# Shaping a minibinder for ribosomal protein uL23

The target is uL23, a protein of the large ribosomal subunit of Thermus thermophilus. The site spans a largely nonpolar strand, neighbouring helices and positively charged loops.

Target sequence: MKTAYDVILAPVLSEKAYAGFAEGKYTFWVHPKATKTEIKNAVETAFKVKVVKVNTLHVRGKKKRLGRYLGKRPDRKKAIVQVAPGQKIEALEGLI

Starting binder, 67 residues with two helices: QRPLSEEELREELERLEDRYAEFAEREHRRARRRGGSDEAFEEFVRRWPEILREFLREYRERRRRAQ

Structure prediction before any mutation:
């Protein structure tokens, strides 16, 4: 399954991610098995933008022990997407 | 009310992000049950401000309490 629905899960909630909006960088939670190519295609199709670069990183769900924290979240994947100069993802503009 | 330390702030923000990620993932699955079309995805994206509003409010409040 390679629709945008199966690739892009939600925007990442962090101050650092929002700082990137001015530079055309947008960060998403993506499906753990999504490839950079799938992410690029999904973002371009869903948001009608041109993607020039995709970086991904793995986020471990049990890296820290916080007191009696149990039932940690599963591992997740972030994608940092650079759109072409002069373009922006309108869906995320209202979050700032 | 005492200000949050830098370490306490970091822990609170990580916990909030985890709660957000779980909530967003659940909402993604719920929206996907309507179908995997591009139209269904557009509807889900329109809900992103609603999904995020409460979490963003809490995010900013934590930062304000930490100075």
């Amino acid at each position: 399954m390679k629709t945008a629905y199966d690739v892009i899960l939600a925007p990442v909630l962090s101050e650092k991610a929002y700082a990137g909006f001015a530079e055309g960088k947008y960060t998403f939670w993506v499906h753990p098995k999504a490839t950079k190519t799938e992410i690029k295609n999904a973002v371009e199709t869903a948001f009608k933008v041109k993607v020039v670069k995709v970086n991904t990183l793995h986020v471990r769900g049990k890296k820290k022990r916080l007191g009696r924290y149990l039932g940690k979240r599963p591992d997740r994947k972030k994608a940092i997407v650079q759109v072409a100069p002069g373009q922006k993802i309108e869906a995320l503009e209202g979050l700032i | 009310q005492r200000p949050l330390s830098e370490e306490e702030l970091r822990e609170e923000l990580e916990r909030l992000e985890d709660r957000y990620a779980e909530f967003a993932e659940r909402e993604h699955r719920r929206a996907r049950r309507r179908g995997g079309s591009d139209e269904a995805f557009e509807e889900f994206v329109r809900r992103w401000p609603e999904i995020l509003r409460e979490f963003l409010r809490e995010y900013r409040e934590r930062r304000r309490r930490a100075q």

All structures and binding effects described here are computed, and none is measured. Each mutant is made from the template, the best design so far, and compared with it. Substitutions always refer to binder residues.

## The flanks at target R73 and Y5

Binder E22 forms a salt bridge with target R73, and binder A40 rests against target Y5. What does E22->K + A40->L do?

Prediction: The pair is predicted to be harmless but brings no gain, so the template stays. K22 only grazes target R73, while the backbone of L40 hydrogen-bonds to target Y5. A new salt bridge from binder E11 to target K64 may help offset the lost one.

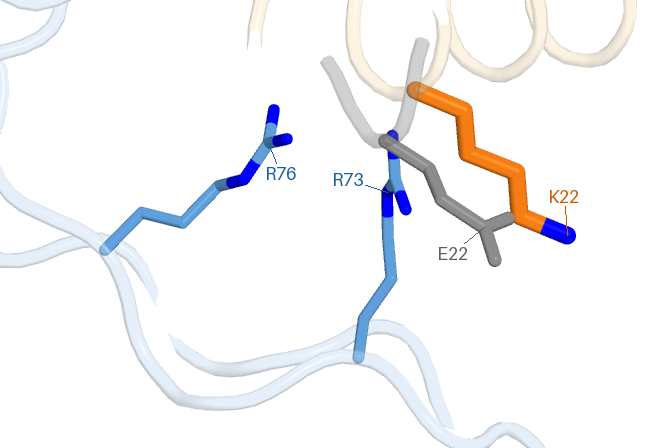
E22->K near target R73 and R76, with the old side chain gray, the new one orange and target residues blue. Throughout, dashed lines are the polar contacts of just the one model drawn; the discussion ignores those that don't recur across predictions.

Binder A31 and A40 both lie against target Y5. How does enlarging them with A31->L + A40->W turn out?

Prediction: The effect is expected to be neutral, and the template is kept. W40 still meets target Y5, but L31 has no lasting contact. Extra bulk here seems to buy little.

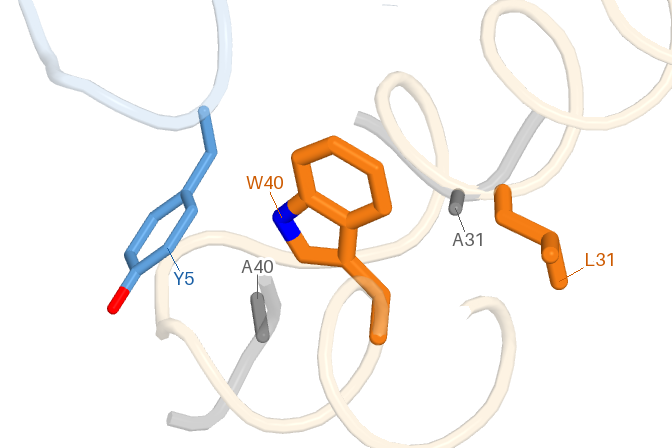
A31->L + A40->W around target Y5.

## The strand at target P11 and its surroundings

Binder Y20 covers target P11 and L13 and hydrogen-bonds to the P11 backbone, while binder P49 brushes target L95. What follows from Y20->L + P49->V?

Prediction: This mutant is predicted to be harmful and is set aside. It cannot be placed reliably on the target, so its contacts are unknown. Leucine lacks tyrosine's ring and hydroxyl, a plausible cause, though replacing proline could also alter the second helix.

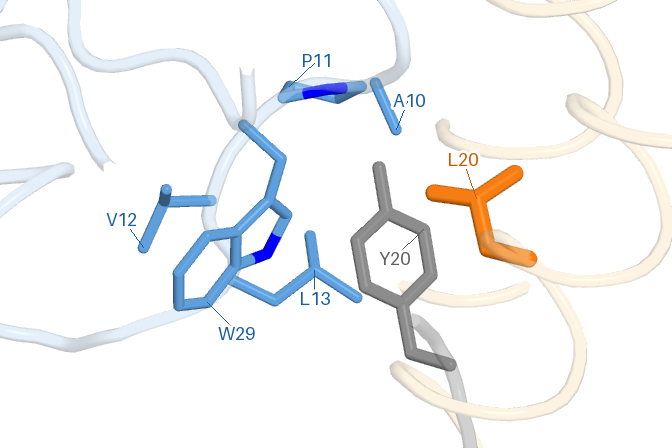
Y20->L with target P11, L13 and W29.

Binder E17 skims target L13 and S14, and binder L52 sits against target P11 and L95. What about E17->M + L52->Y?

Prediction: Modelled binding is about the same, and neither substitution is kept. M17 settles against target L13 and S14, and Y52 touches target P11, L13 and L95. Binder Y20, however, loses its hold on target P11 and L13, so the gains and losses may cancel.

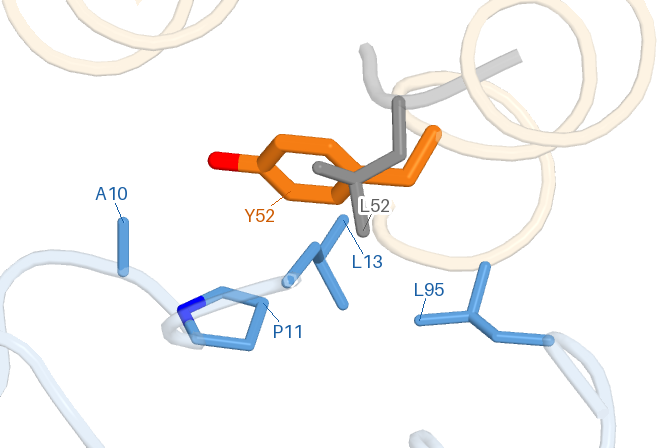
L52->Y beside target P11, L13 and L95.

## Target Y5 and the binder's turn

Binder H28 hydrogen-bonds to the backbone of target Y5 and contacts target Y5 and L9; binder A40 also touches that tyrosine. How does H28->V + A40->G fare?

Prediction: The change is expected to be harmful, and the template stands. V28 keeps only nonpolar contact with target Y5, the backbone of G40 bonds to that residue, and the binder shifts. Valine's side chain cannot replace histidine's hydrogen bond, and glycine may loosen the helix; either could contribute.

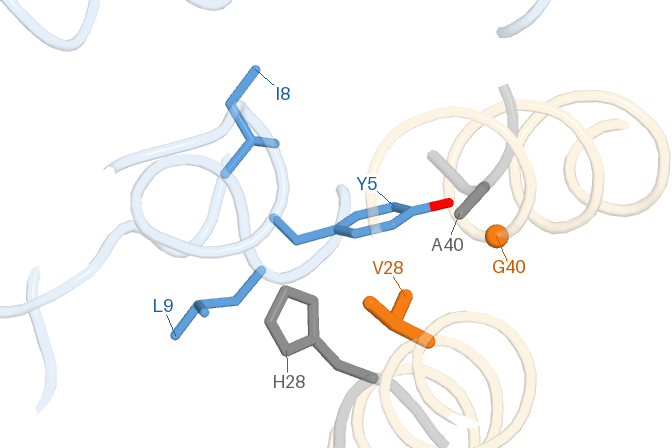
H28->V + A40->G near target Y5, I8 and L9.

Binder R10 has no stable target contact, and G35, in the binder's loop, only just reaches target Y5. What comes of R10->Y + G35->V?

Prediction: The pair is predicted to be harmless, with no advantage to carry forward. Neither new side chain holds on to the target. The binder moves, and its H28 trades the backbone of target Y5 for that of L9, apparently an arrangement of similar merit.

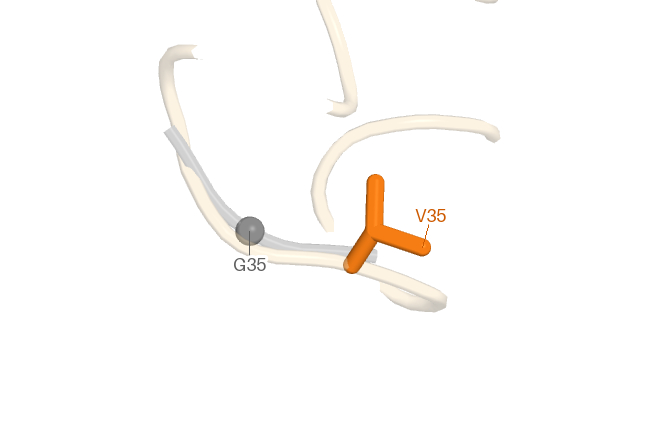
G35->V, with the old binder laid onto the new pose and no target residue close enough to draw.

## Along target L9 to L13

Binder S37 lightly touches target Y5, and binder L52 still lies against target P11 and L95. What happens with S37->G + L52->Y?

Prediction: This combination is predicted to be helpful and becomes the template. G37 remains marginal to the interface, while Y52 lies against target P11 and L13. The ring may suit this nonpolar patch, and glycine may ease the nearby turn. Since L52->Y brings no gain alongside E17->M, context seems to matter, and neither substitution earns the credit alone.

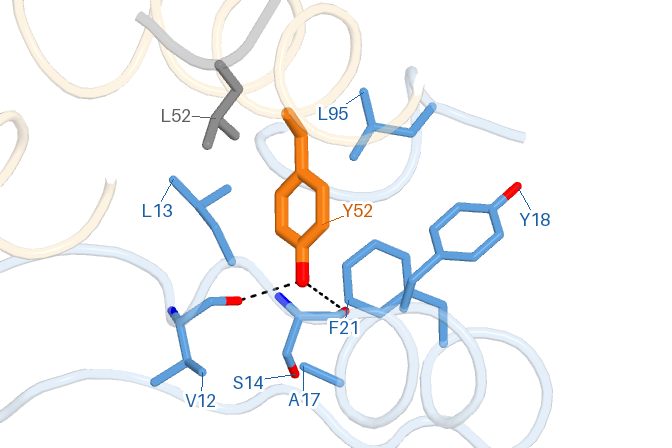
L52->Y near target V12, L13, F21 and L95, with the old binder laid onto the new pose.

Binder A21 and E25 each make only glancing contact with target R76. What is the effect of A21->L + E25->L?

Prediction: The two leucines are predicted to be helpful, and both join the template. L21 contacts target W29 and R76, and L25 contacts target L9 and R76. They probably bury more nonpolar surface, which can include the hydrocarbon stem of an arginine.

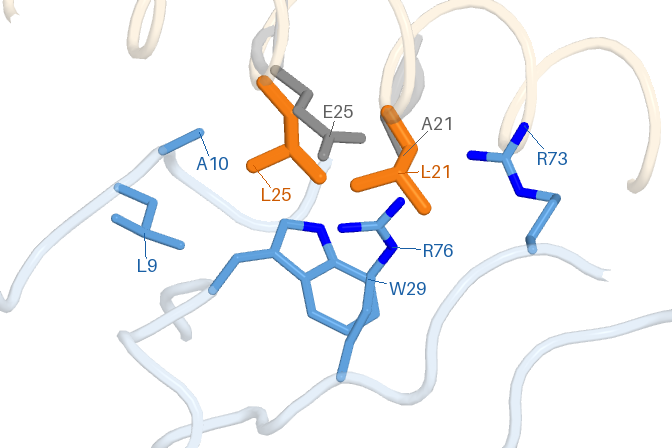
A21->L + E25->L with target L9, W29 and R76.

In this template, binder H28 bonds to the backbone of target Y5 and touches target L9, which binder F44 scarcely reaches. How does H28->R + F44->Y compare?

Prediction: A helpful effect is expected, and this mutant is the new template. R28 lies along target Y5 and L9, keeps the bond to the Y5 backbone and adds one from its own backbone to Y5. Y44 contacts target L9 and bonds to its backbone. Pairing exposed backbone groups while covering nonpolar side chains likely explains the joint gain.

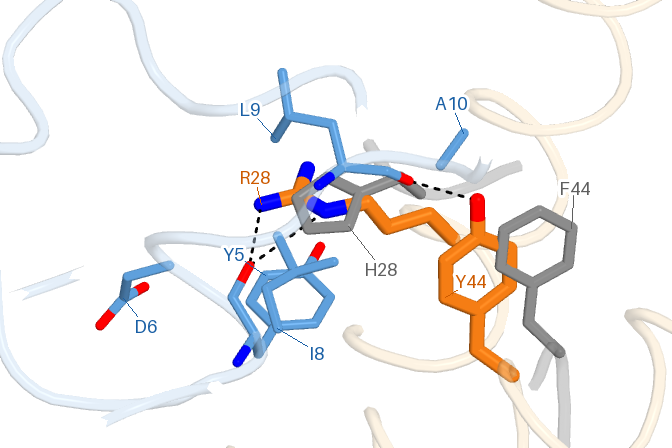
H28->R + F44->Y beside target Y5, I8 and L9.

## The nonpolar patch and its edges

Binder R28 has those ties to target Y5 and L9, and binder W48 nestles among target I8, P11, F28, F47 and L92. What does R28->N + W48->Y bring?

Prediction: It is predicted to be very harmful and is dropped. N28 retains just the bond to the target Y5 backbone. Y48 bonds to the backbone of target I8 but no longer reaches target F28 or L92, and the binder shifts. A new hydrogen bond apparently cannot repay the packing lost by two smaller side chains.

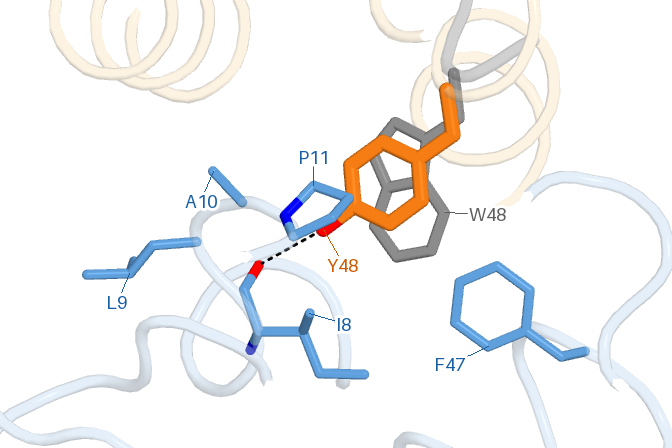
W48->Y near target I8, P11 and F47, with the old binder laid onto the new pose.

Binder R32 leans on target Y5, and binder D38 grazes target T3. Where does R32->I + D38->E lead?

Prediction: The result is expected to be neutral, leaving the template unchanged. I32 loses steady contact with the target, while E38 picks up target Y5, perhaps compensating.

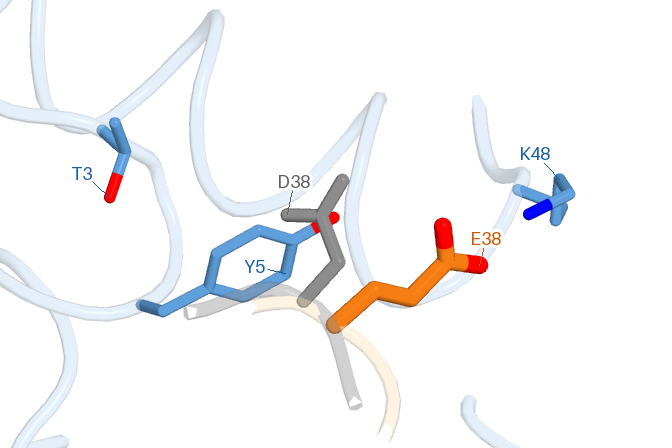
D38->E with target T3, Y5 and K48.

Binder Y52 now contacts target P11, V12, L13, F21 and L95 and bonds to the V12 backbone; binder R63 hardly meets target E15. What about Y52->K + R63->L?

Prediction: These substitutions are predicted to be strongly harmful and are not kept. No dependable bound arrangement emerges. Putting a charge in place of a ring in nonpolar surroundings is the likelier cause, although R63->L is not tested separately.

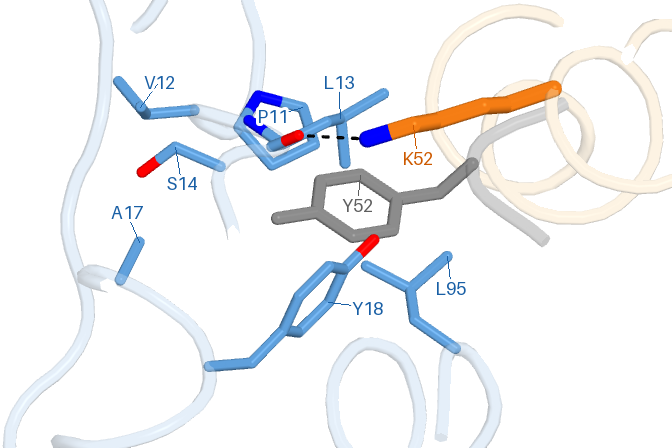
Y52->K among target P11, V12, L13 and L95.

Binder V45 touches target F47, next to where binder W48 spans target I8, P11, F28, F47 and L92. How does V45->F + W48->I turn out?

Prediction: The exchange is expected to be harmful, so the template holds. F45 reaches target Y5, I8 and F47, but I48 keeps only target P11, and the binder moves. A ring one helical turn away seems unable to stand in for the tryptophan.

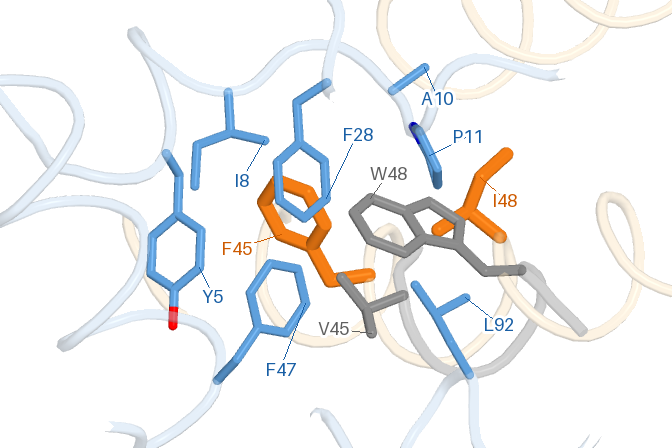
V45->F + W48->I with target I8, P11, F28, F47 and L92.

Binder R32 rests on target Y5, whereas binder E42 has no regular partner on the target. What results from R32->I + E42->A?

Prediction: This pair is predicted to be harmful and is left behind. Neither new residue makes steady contact, and binder R28 loses part of its grip on target Y5. That also happens in the neutral R32->I + D38->E mutant, so the contacts do not clearly explain the difference.

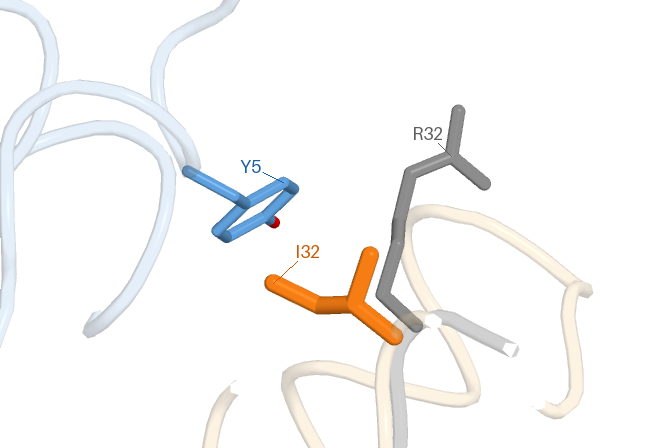
R32->I beside target Y5.

## The whole interface

The best design carries S37->G + L52->Y, A21->L + E25->L and H28->R + F44->Y. It is predicted to bind far better than the starting binder, and its interface is modelled with confidence.

Best sequence: QRPLSEEELREELERLEDRYLEFALRERRRARRRGGGDEAFEEYVRRWPEIYREFLREYRERRRRAQ

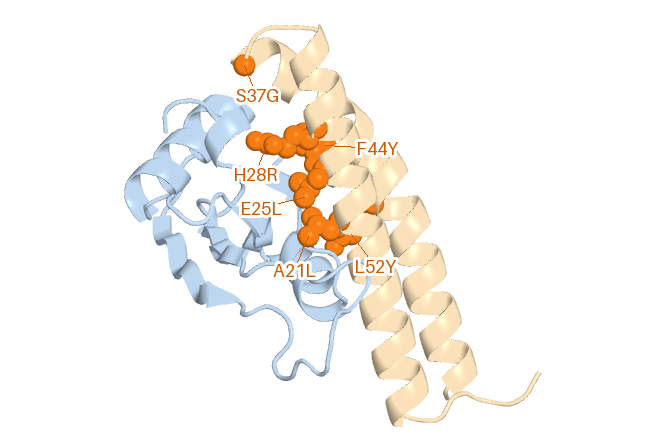
The whole complex, with the target pale blue, the binder pale orange and side chains that differ from the start as orange spheres.

The predictions favor an aromatic core on the binder: F41 against target Y5 and I8, W48 reaching target F28 and L92, and tyrosines at 20, 44 and 52 that both pack and hydrogen-bond to the target backbone at P11, L9 and V12, respectively. Around it, they favor leucines at binder 21 and 25 facing target W29 and L9, and a long hydrogen-bonding arginine at binder 28. Binder E14 and D18 add acidic partners for target R73.

Because substitutions come in pairs, each position's share remains an inference. Still, the predictions argue against shrinking binder residues 20, 28 or 48 or placing a charge at 52, and they show no reward for simply adding bulk near the binder's turn.